# Design review: a nanobody against a Sulfolobaceae dehydrogenase

The target was a dehydrogenase from Sulfolobaceae, or possibly one domain of it.

Target sequence: MSSNLDPVQIAKMPFTERNDAIMHAFNLLLNLDDKSKLEAFKGLLTALGTKAKDEEYINWCDSTLRVLSMYPDDVIKAVLSLRMKAVSELPKELQEKDQKMVTQVLNGLDPSIKEKILKEMKS

Starting nanobody, numbered sequentially rather than by an antibody scheme: EVQLVESGGGLVQAGGSLRLFCAASGFTVNSGFMAWLRQAPGKRREWVADINRGGFPDYADSVKDRFTISRDNAKNTVSLQMNSLKPEDTAIYFCARMKVEEDEDDPDVVTLIYYWGQGTQVTVSS

Folding the sequences together gives this model.
């Protein structure tokens, strides 16, 4: 796959292409140490929050949660925890945007994916 | 209404200690994720420590072994014990919470909410 890790460009892709790009991006990101993962999440979320349309942000989050749901529970929890730490370090307006966007994504997820993600977000 | 109010900040000499408190109202501190963050002058906000629902703490590498997060369910507070303070620890410290709320009428509808306090200043003199 020749795609880059630009989340705004990936967010603009059609569904199947976007999911493939995000799966590849996860393989790369999960091989990083925790500090590098945290900085990568902050960069991705900043780019989405400042450069992406709301629909593109939502599409990115939907695809990332869908891909993440394919991993074991302990990986889901670890990734969600690091994502939450990344959001907590963002400026307040970007946190508020993420809150709004992720709320919409969570309510639109397939029930089995939603249940799996929410279980680990609540822990 | 959910509120988080930080206290316990102040001026302290390097090597000293402070204990910060976060008083919560509108929810119980053991019902979800609670965190401490800090923002130094001219720097980006930085996660410092958190405590999950089960009471398990996690810490940033820069404060590990010097800071301890704990919670008091009876007083509905979260605290941050800060020992061996360094000038680099100078910052405004914020208490934060993330919560997924279920709609009262339809539990399949959820809302993700982040809550912050107003912050408390910690200044560590060299």
């Amino acid at each position: 796959m020749s795609s880059n890790l630009d989340p705004v460009q990936i967010a603009k892709m059609p569904f199947t292409e976007r999911n493939d790009a995000i799966m590849h991006a996860f393989n790369l990101l999960l091989n990083l140490d925790d500090k590098s993962k945290l900085e990568a999440f902050k960069g991705l979320l900043t780019a989405l929050g400042t450069k992406a349309k709301d629909e593109e942000y939502i599409n990115w989050c939907d695809s990332t949660l869908r891909v993440l749901s394919m991993y074991p529970d302990d990986v889901i929890k670890a990734v969600l925890s690091l994502r939450m730490k990344a959001v907590s370090e963002l400026p307040k307006e970007l946190q508020e945007k993420d809150q709004k966007m992720v709320t919409q994504v969570l309510n639109g997820l397939d029930p089995s994916i939603k249940e799996k993600i929410l279980k680990e977000m609540k822990s | 209404e959910v509120q988080l109010v930080e206290s316990g900040g102040g001026l302290v000499q390097a090597g000293g200690s402070l204990r910060l408190f976060c008083a919560a109202s509108g929810f119980t501190v053991n019902s979800g994720f609670m965190a401490w963050l800090r923002q130094a002058p001219g720097k980006r906000r930085e996660w410092v420590a958190d405590i999950n629902r089960g009471g398990f703490p996690d810490y940033a590498d820069s404060v590990k072994d010097r800071f301890t997060i704990s919670r008091d369910n009876a007083k509905n507070t979260v605290s941050l014990q800060m020992n061996s303070l360094k000038p680099e620890d100078t910052a405004i410290y914020f208490c934060a919470r993330m919560k997924v709320e279920e709609d009262e009428d339809d539990p399949d509808v959820v809302t993700l909410i982040y809550y912050w306090g107003q912050g408390t200043q910690v200044t560590v003199s060299s």

All structures and changes in binding described here were predicted, not measured.

## 1. Y114I

Y114, in the binder's CDR3, lay against target V87 and Q99, hydrogen-bonding to D98 and, through its backbone, to Q99. The Y114I mutant was expected to bind far more weakly than the starting design. It could not be placed reliably on the target. Isoleucine probably lacked both the ring's reach and the hydroxyl suited to target D98.

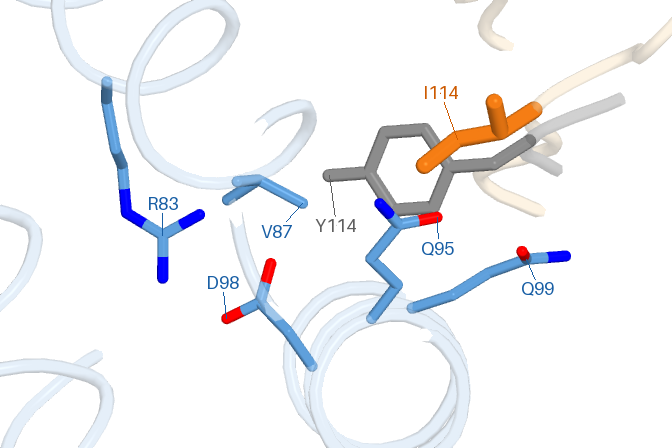
Y114I near target R83, V87, Q95, D98 and Q99, with the old side chain gray, the new one orange and target residues blue. Throughout, dashed lines are the polar contacts of just the one model drawn; the discussion ignores those that don't recur across predictions.

## 2. R53K, D58N, V100W and L112I

In CDR2, R53 grazed target K122 and S123, and D58 formed a salt bridge with K85. In CDR3, V100 rested on target M121 and K122, and L112 on V102, with a backbone hydrogen bond to T103. Much weaker binding than the start's was computed for this mutant. No dependable pose emerged. Lost charge or poorly fitting hydrophobic side chains could have been responsible, but no mutation could be singled out.

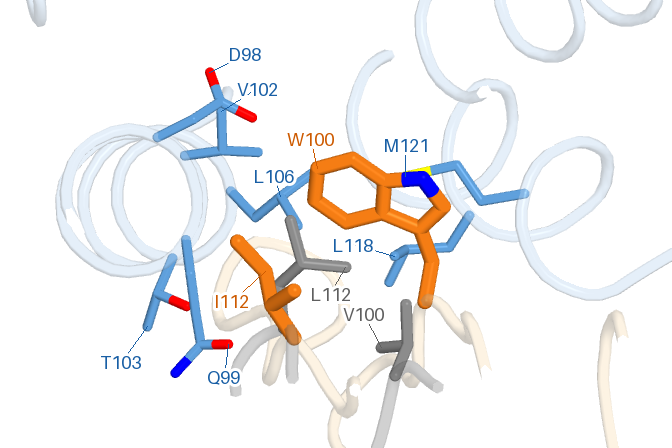
V100W and L112I laid onto the earlier pose, near target D98, Q99, V102, T103, L106, L118 and M121.

## 3. E102W, L112H, I113L and Y114H

Within CDR3, E102 paired with target K122, L112 lay on V102, I113 brushed Q99, and Y114 engaged V87, D98 and Q99. As a result of these mutations, predicted affinity was lost relative to the start. The binding geometry was uncertain, leaving the removed salt bridge and the two polar histidines as plausible causes.

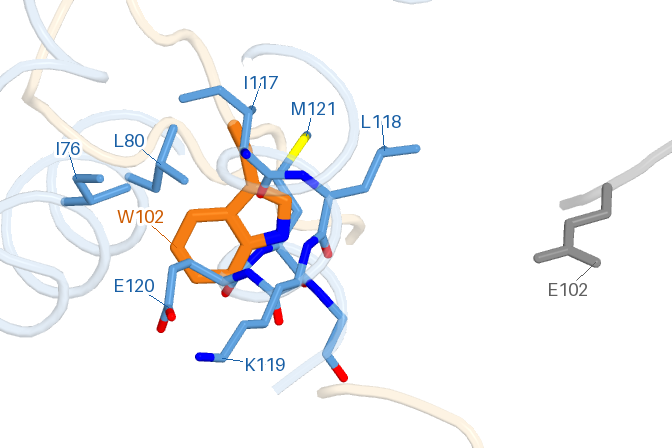
E102W laid onto the earlier pose, near target I76, L80 and I117 through K122.

## 4. D58Q

This mutation removed the CDR2 carboxylate that paired with target K85. Its modelled effect was to reduce binding relative to the start. The mutant's contacts could not be established, but a neutral amide was presumably a poorer partner for the positively charged lysine.

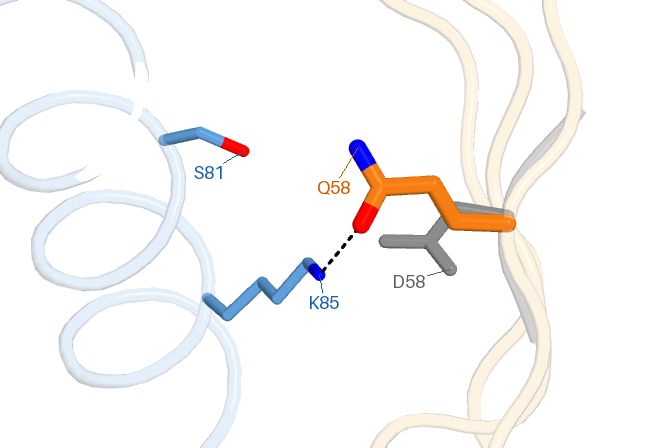
D58Q beside target S81 and K85.

## 5. Y114N

A small amide replaced the CDR3 tyrosine that contacted target V87, D98 and Q99. For this mutant, expected binding was far weaker than the start's, and no pose was convincing. Together with Y114I, this suggested that neither polarity nor hydrophobicity in a smaller side chain could stand in for tyrosine.

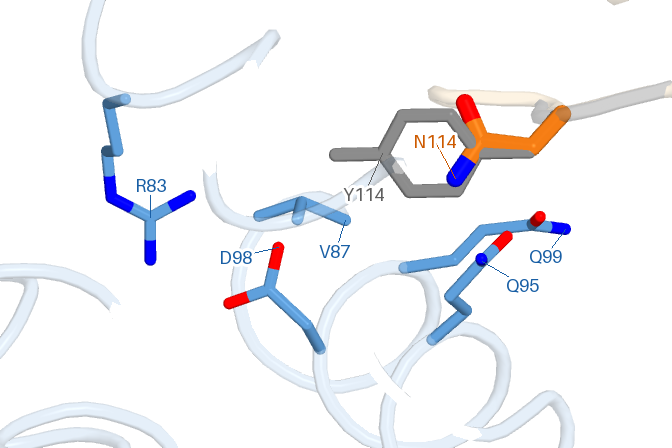
Y114N among target R83, V87, Q95, D98 and Q99.

## 6. L112D

L112 in CDR3 covered target V102 and made a backbone hydrogen bond to T103. The computation for L112D gave much weaker binding, so the start remained the best design so far. There was no trustworthy pose, but holding a carboxylate against valine would likely cost it hydration without supplying an opposite charge.

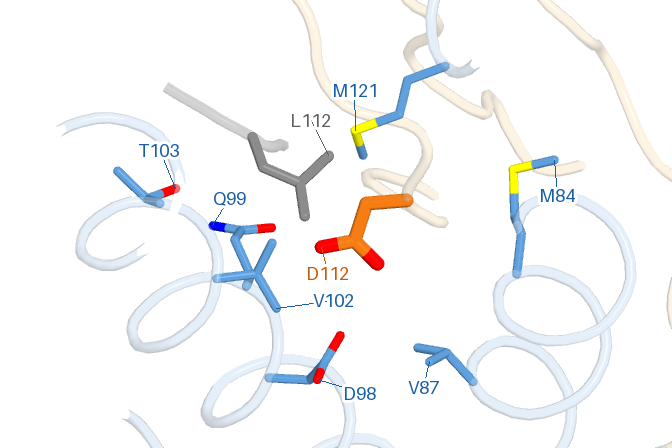
L112D laid onto the earlier pose, near target M84, V87, D98, Q99, V102, T103 and M121.

## 7. K99A

The binder's K99, in CDR3, had no consistent contact with the target. With K99A, a large gain in affinity over the start was predicted, and the mutation was carried forward. Alanine made no steady contact either, although binder Y114 gained packing against target Q95. The contacts did not readily explain so large an effect; removing the lysine may have helped the loop settle into its bound shape.

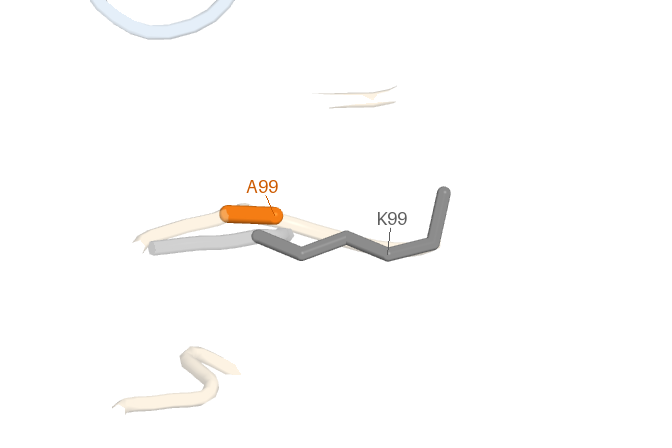
K99A, with no target residue close enough to draw.

## 8. D108I

D108 in CDR3 made a backbone hydrogen bond to target K114. What D108I did to predicted binding, relative to the K99A design, was reduce it sharply. The backbone bond survived, so the contacts offered no explanation. Aspartate may have supported the loop's shape or attracted the lysine at longer range.

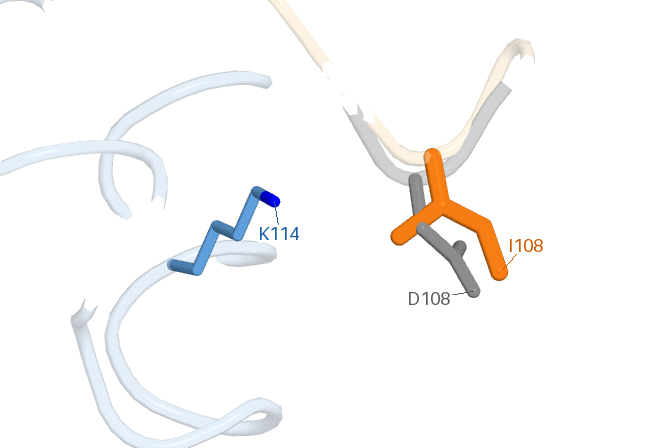
D108I beside target K114.

## 9. F33L, V109P, I113N and Y114H

F33 in CDR1 sat against target M84. In CDR3, V109 and I113 skimmed target N107 and Q99, respectively, while Y114 engaged V87, Q95, D98 and Q99. This mutant was expected to bind far more weakly than the best design so far.

Binder L33 and H114 kept only glancing contacts, and P109 remained marginal. N113 and the L112 backbone gained hydrogen bonds to target Q99. Lost aromatic packing probably outweighed those bonds, though proline could also have strained the loop.

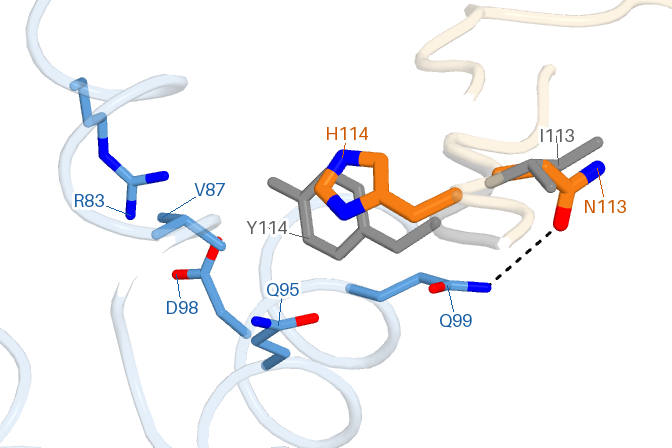
Y114H and I113N near target R83, V87, Q95, D98 and Q99.

## 10. V100Q

V100 in CDR3 nestled against target M121. Computed binding for V100Q was much weaker than for the K99A design. The pose was unresolved, but a longer, polar side chain likely suited the methionine less well than compact, nonpolar valine.

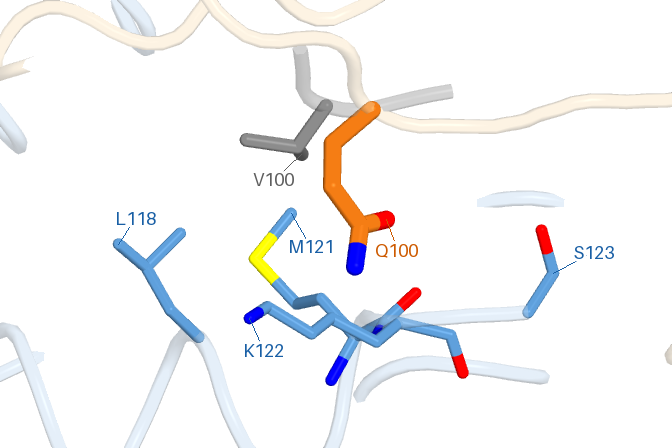
V100Q near target L118, M121, K122 and S123.

## 11. I113N

I113 in CDR3, which only brushed target Q99, was now mutated alone. As a result, predicted affinity rose above the K99A design's, and I113N was kept.

N113 hydrogen-bonded to target Q99, and the backbone bond to that glutamine shifted from binder Y114 to L112. Binder R53 also gained a hydrogen bond to the target's K122 backbone. An amide plausibly matched glutamine better than isoleucine had, a benefit apparently masked by the other mutations in mutant 9.

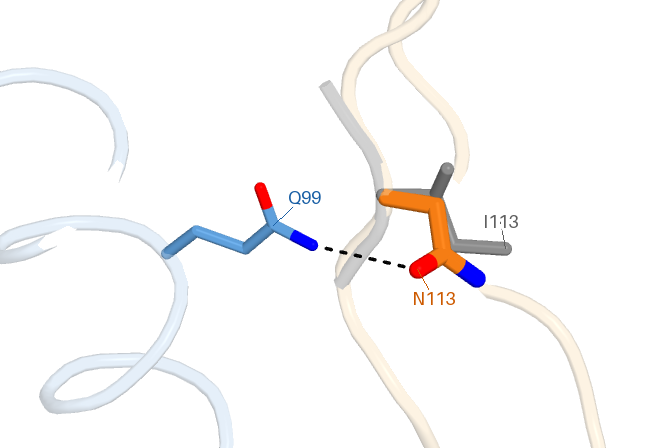
I113N beside target Q99.

## 12. V100E

Glutamate replaced the CDR3 valine resting on target M121. The modelled effect was a steep reduction in binding from the best design so far, with no reliable placement. Although target K122 was nearby, this result and V100Q both suggested a preference for nonpolar packing here.

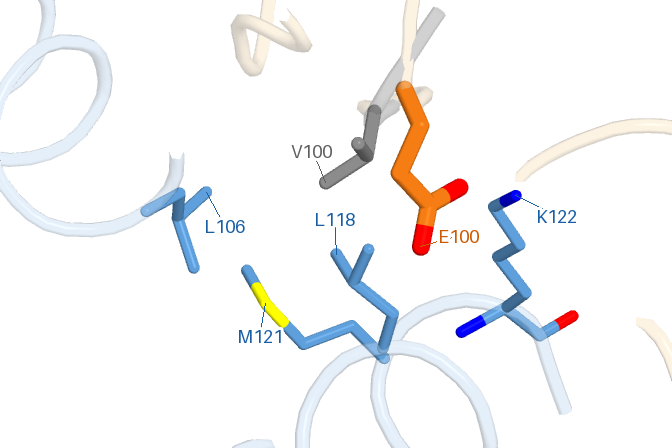
V100E laid onto the earlier pose, near target L106, L118, M121 and K122.

## 13. D58Q with K99A and I113N in place

D58 in CDR2 still formed its salt bridge with target K85. For the D58Q mutant, binding was expected to fall far below that of the best design so far. This time glutamine was modelled hydrogen-bonding to K85. Both tests thus suggested that the charge mattered and that a neutral bond could not replace it.

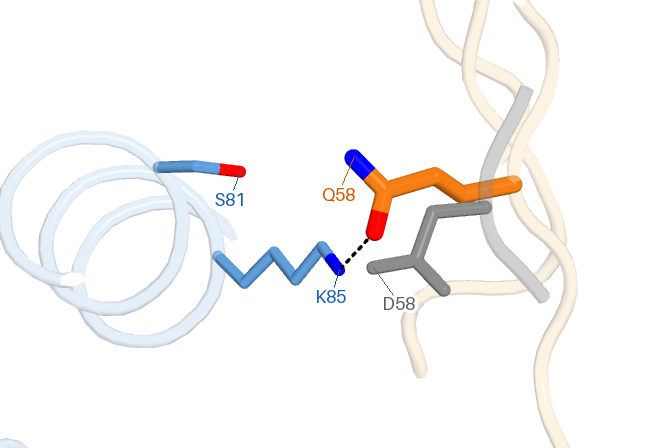
D58Q near target S81 and K85.

## 14. F33W

The ring of F33 in CDR1 lay on target M84. Tighter binding than the best design so far was computed for F33W, which was retained. Tryptophan reached both M84 and K85, so its larger ring probably covered the helix more fully. Binder M98 also gained packing against target V87, and the backbone bond to target Q99 returned from L112 to Y114.

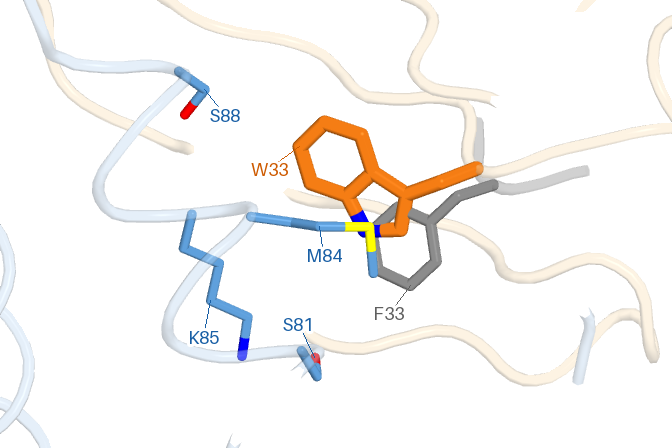
F33W near target S81, M84, K85 and S88.

## 15. N52K, G54S, F56D and P57I

Of these CDR2 residues, only N52 had a steady contact, against target S123. Through the four mutations, predicted affinity was gained over the F33W design, and all were carried forward.

K52 hydrogen-bonded to target S81, D56 formed a salt bridge with K77, S54 grazed K77 and S123, and I57 made no lasting contact. Binder M98 and V100 lost packing against target V87 and L118, respectively. The new polar contacts likely helped, but no mutation was tested alone.

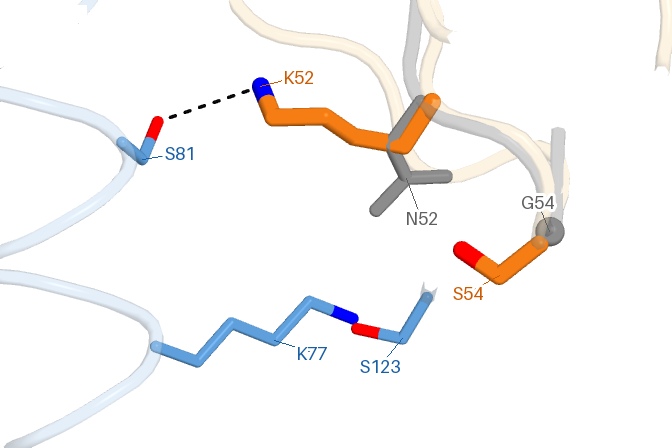
N52K and G54S near target K77, S81 and S123.

## 16. R53W, D58Y, V100S and N113Y

In CDR2, R53 lay along target K122 and bonded to its backbone, while D58 paired with K85. In CDR3, V100 contacted target M121, and N113 by now only skimmed Q99. What these mutations did was greatly reduce predicted binding relative to the best design so far, and none was kept.

W53 retained the packing without the hydrogen bond, Y58 lost target K85, S100 merely brushed K122, and Y113 stayed marginal. Binder T111 gained packing against target T103, while V110 lost it against L106. The missing salt bridge and methionine contact were likely contributors, given the earlier single mutants.

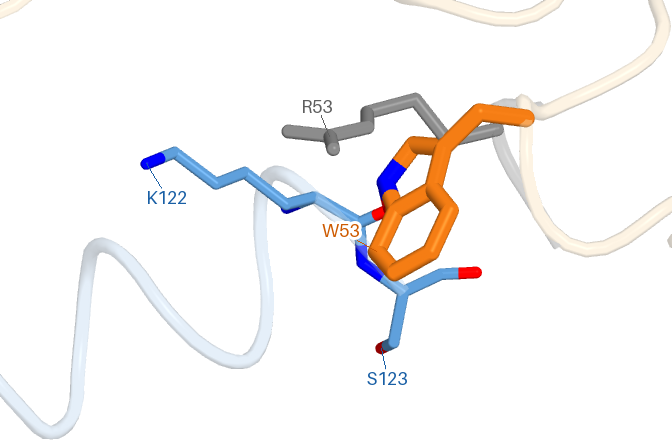
R53W beside target K122 and S123.

## The final design and what the target favored

Mutant 15 was the best overall, carrying F33W, N52K, G54S, F56D, P57I, K99A and I113N. It had a confidently modelled interface and was predicted to bind far better than the start.

Final sequence: EVQLVESGGGLVQAGGSLRLFCAASGFTVNSGWMAWLRQAPGKRREWVADIKRSGDIDYADSVKDRFTISRDNAKNTVSLQMNSLKPEDTAIYFCARMAVEEDEDDPDVVTLNYYWGQGTQVTVSS

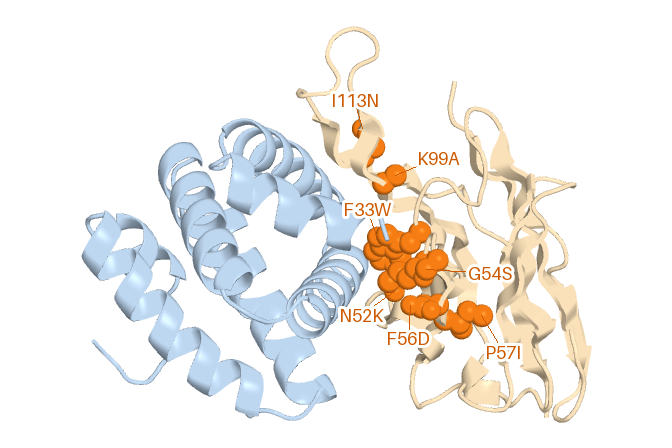
The final complex, with the target pale blue, the binder pale orange and side chains that differ from the start as orange spheres.

The predictions favored aromatic and nonpolar binder residues against the target's helices: Y114 at V87, Q95, D98 and Q99, L112 on V102, V100 on M121, and W33 on M84. They also favored acids facing target lysines, most clearly D58 at K85. The salt bridges from binder D56 to K77 and E102 to K122 were never tested in isolation. Elsewhere in CDR3, alanine was preferred to lysine at 99, aspartate to isoleucine at 108, and asparagine to isoleucine at 113.

Binder M98 and V110 and framework residues L37, R45 and W47 also contacted the target but were never varied. Nor was binder R44, which sat close to the like charge of target K42.

The predictions argued against shrinking binder Y114, neutralizing D58, or putting polar or charged side chains at 100 and 112.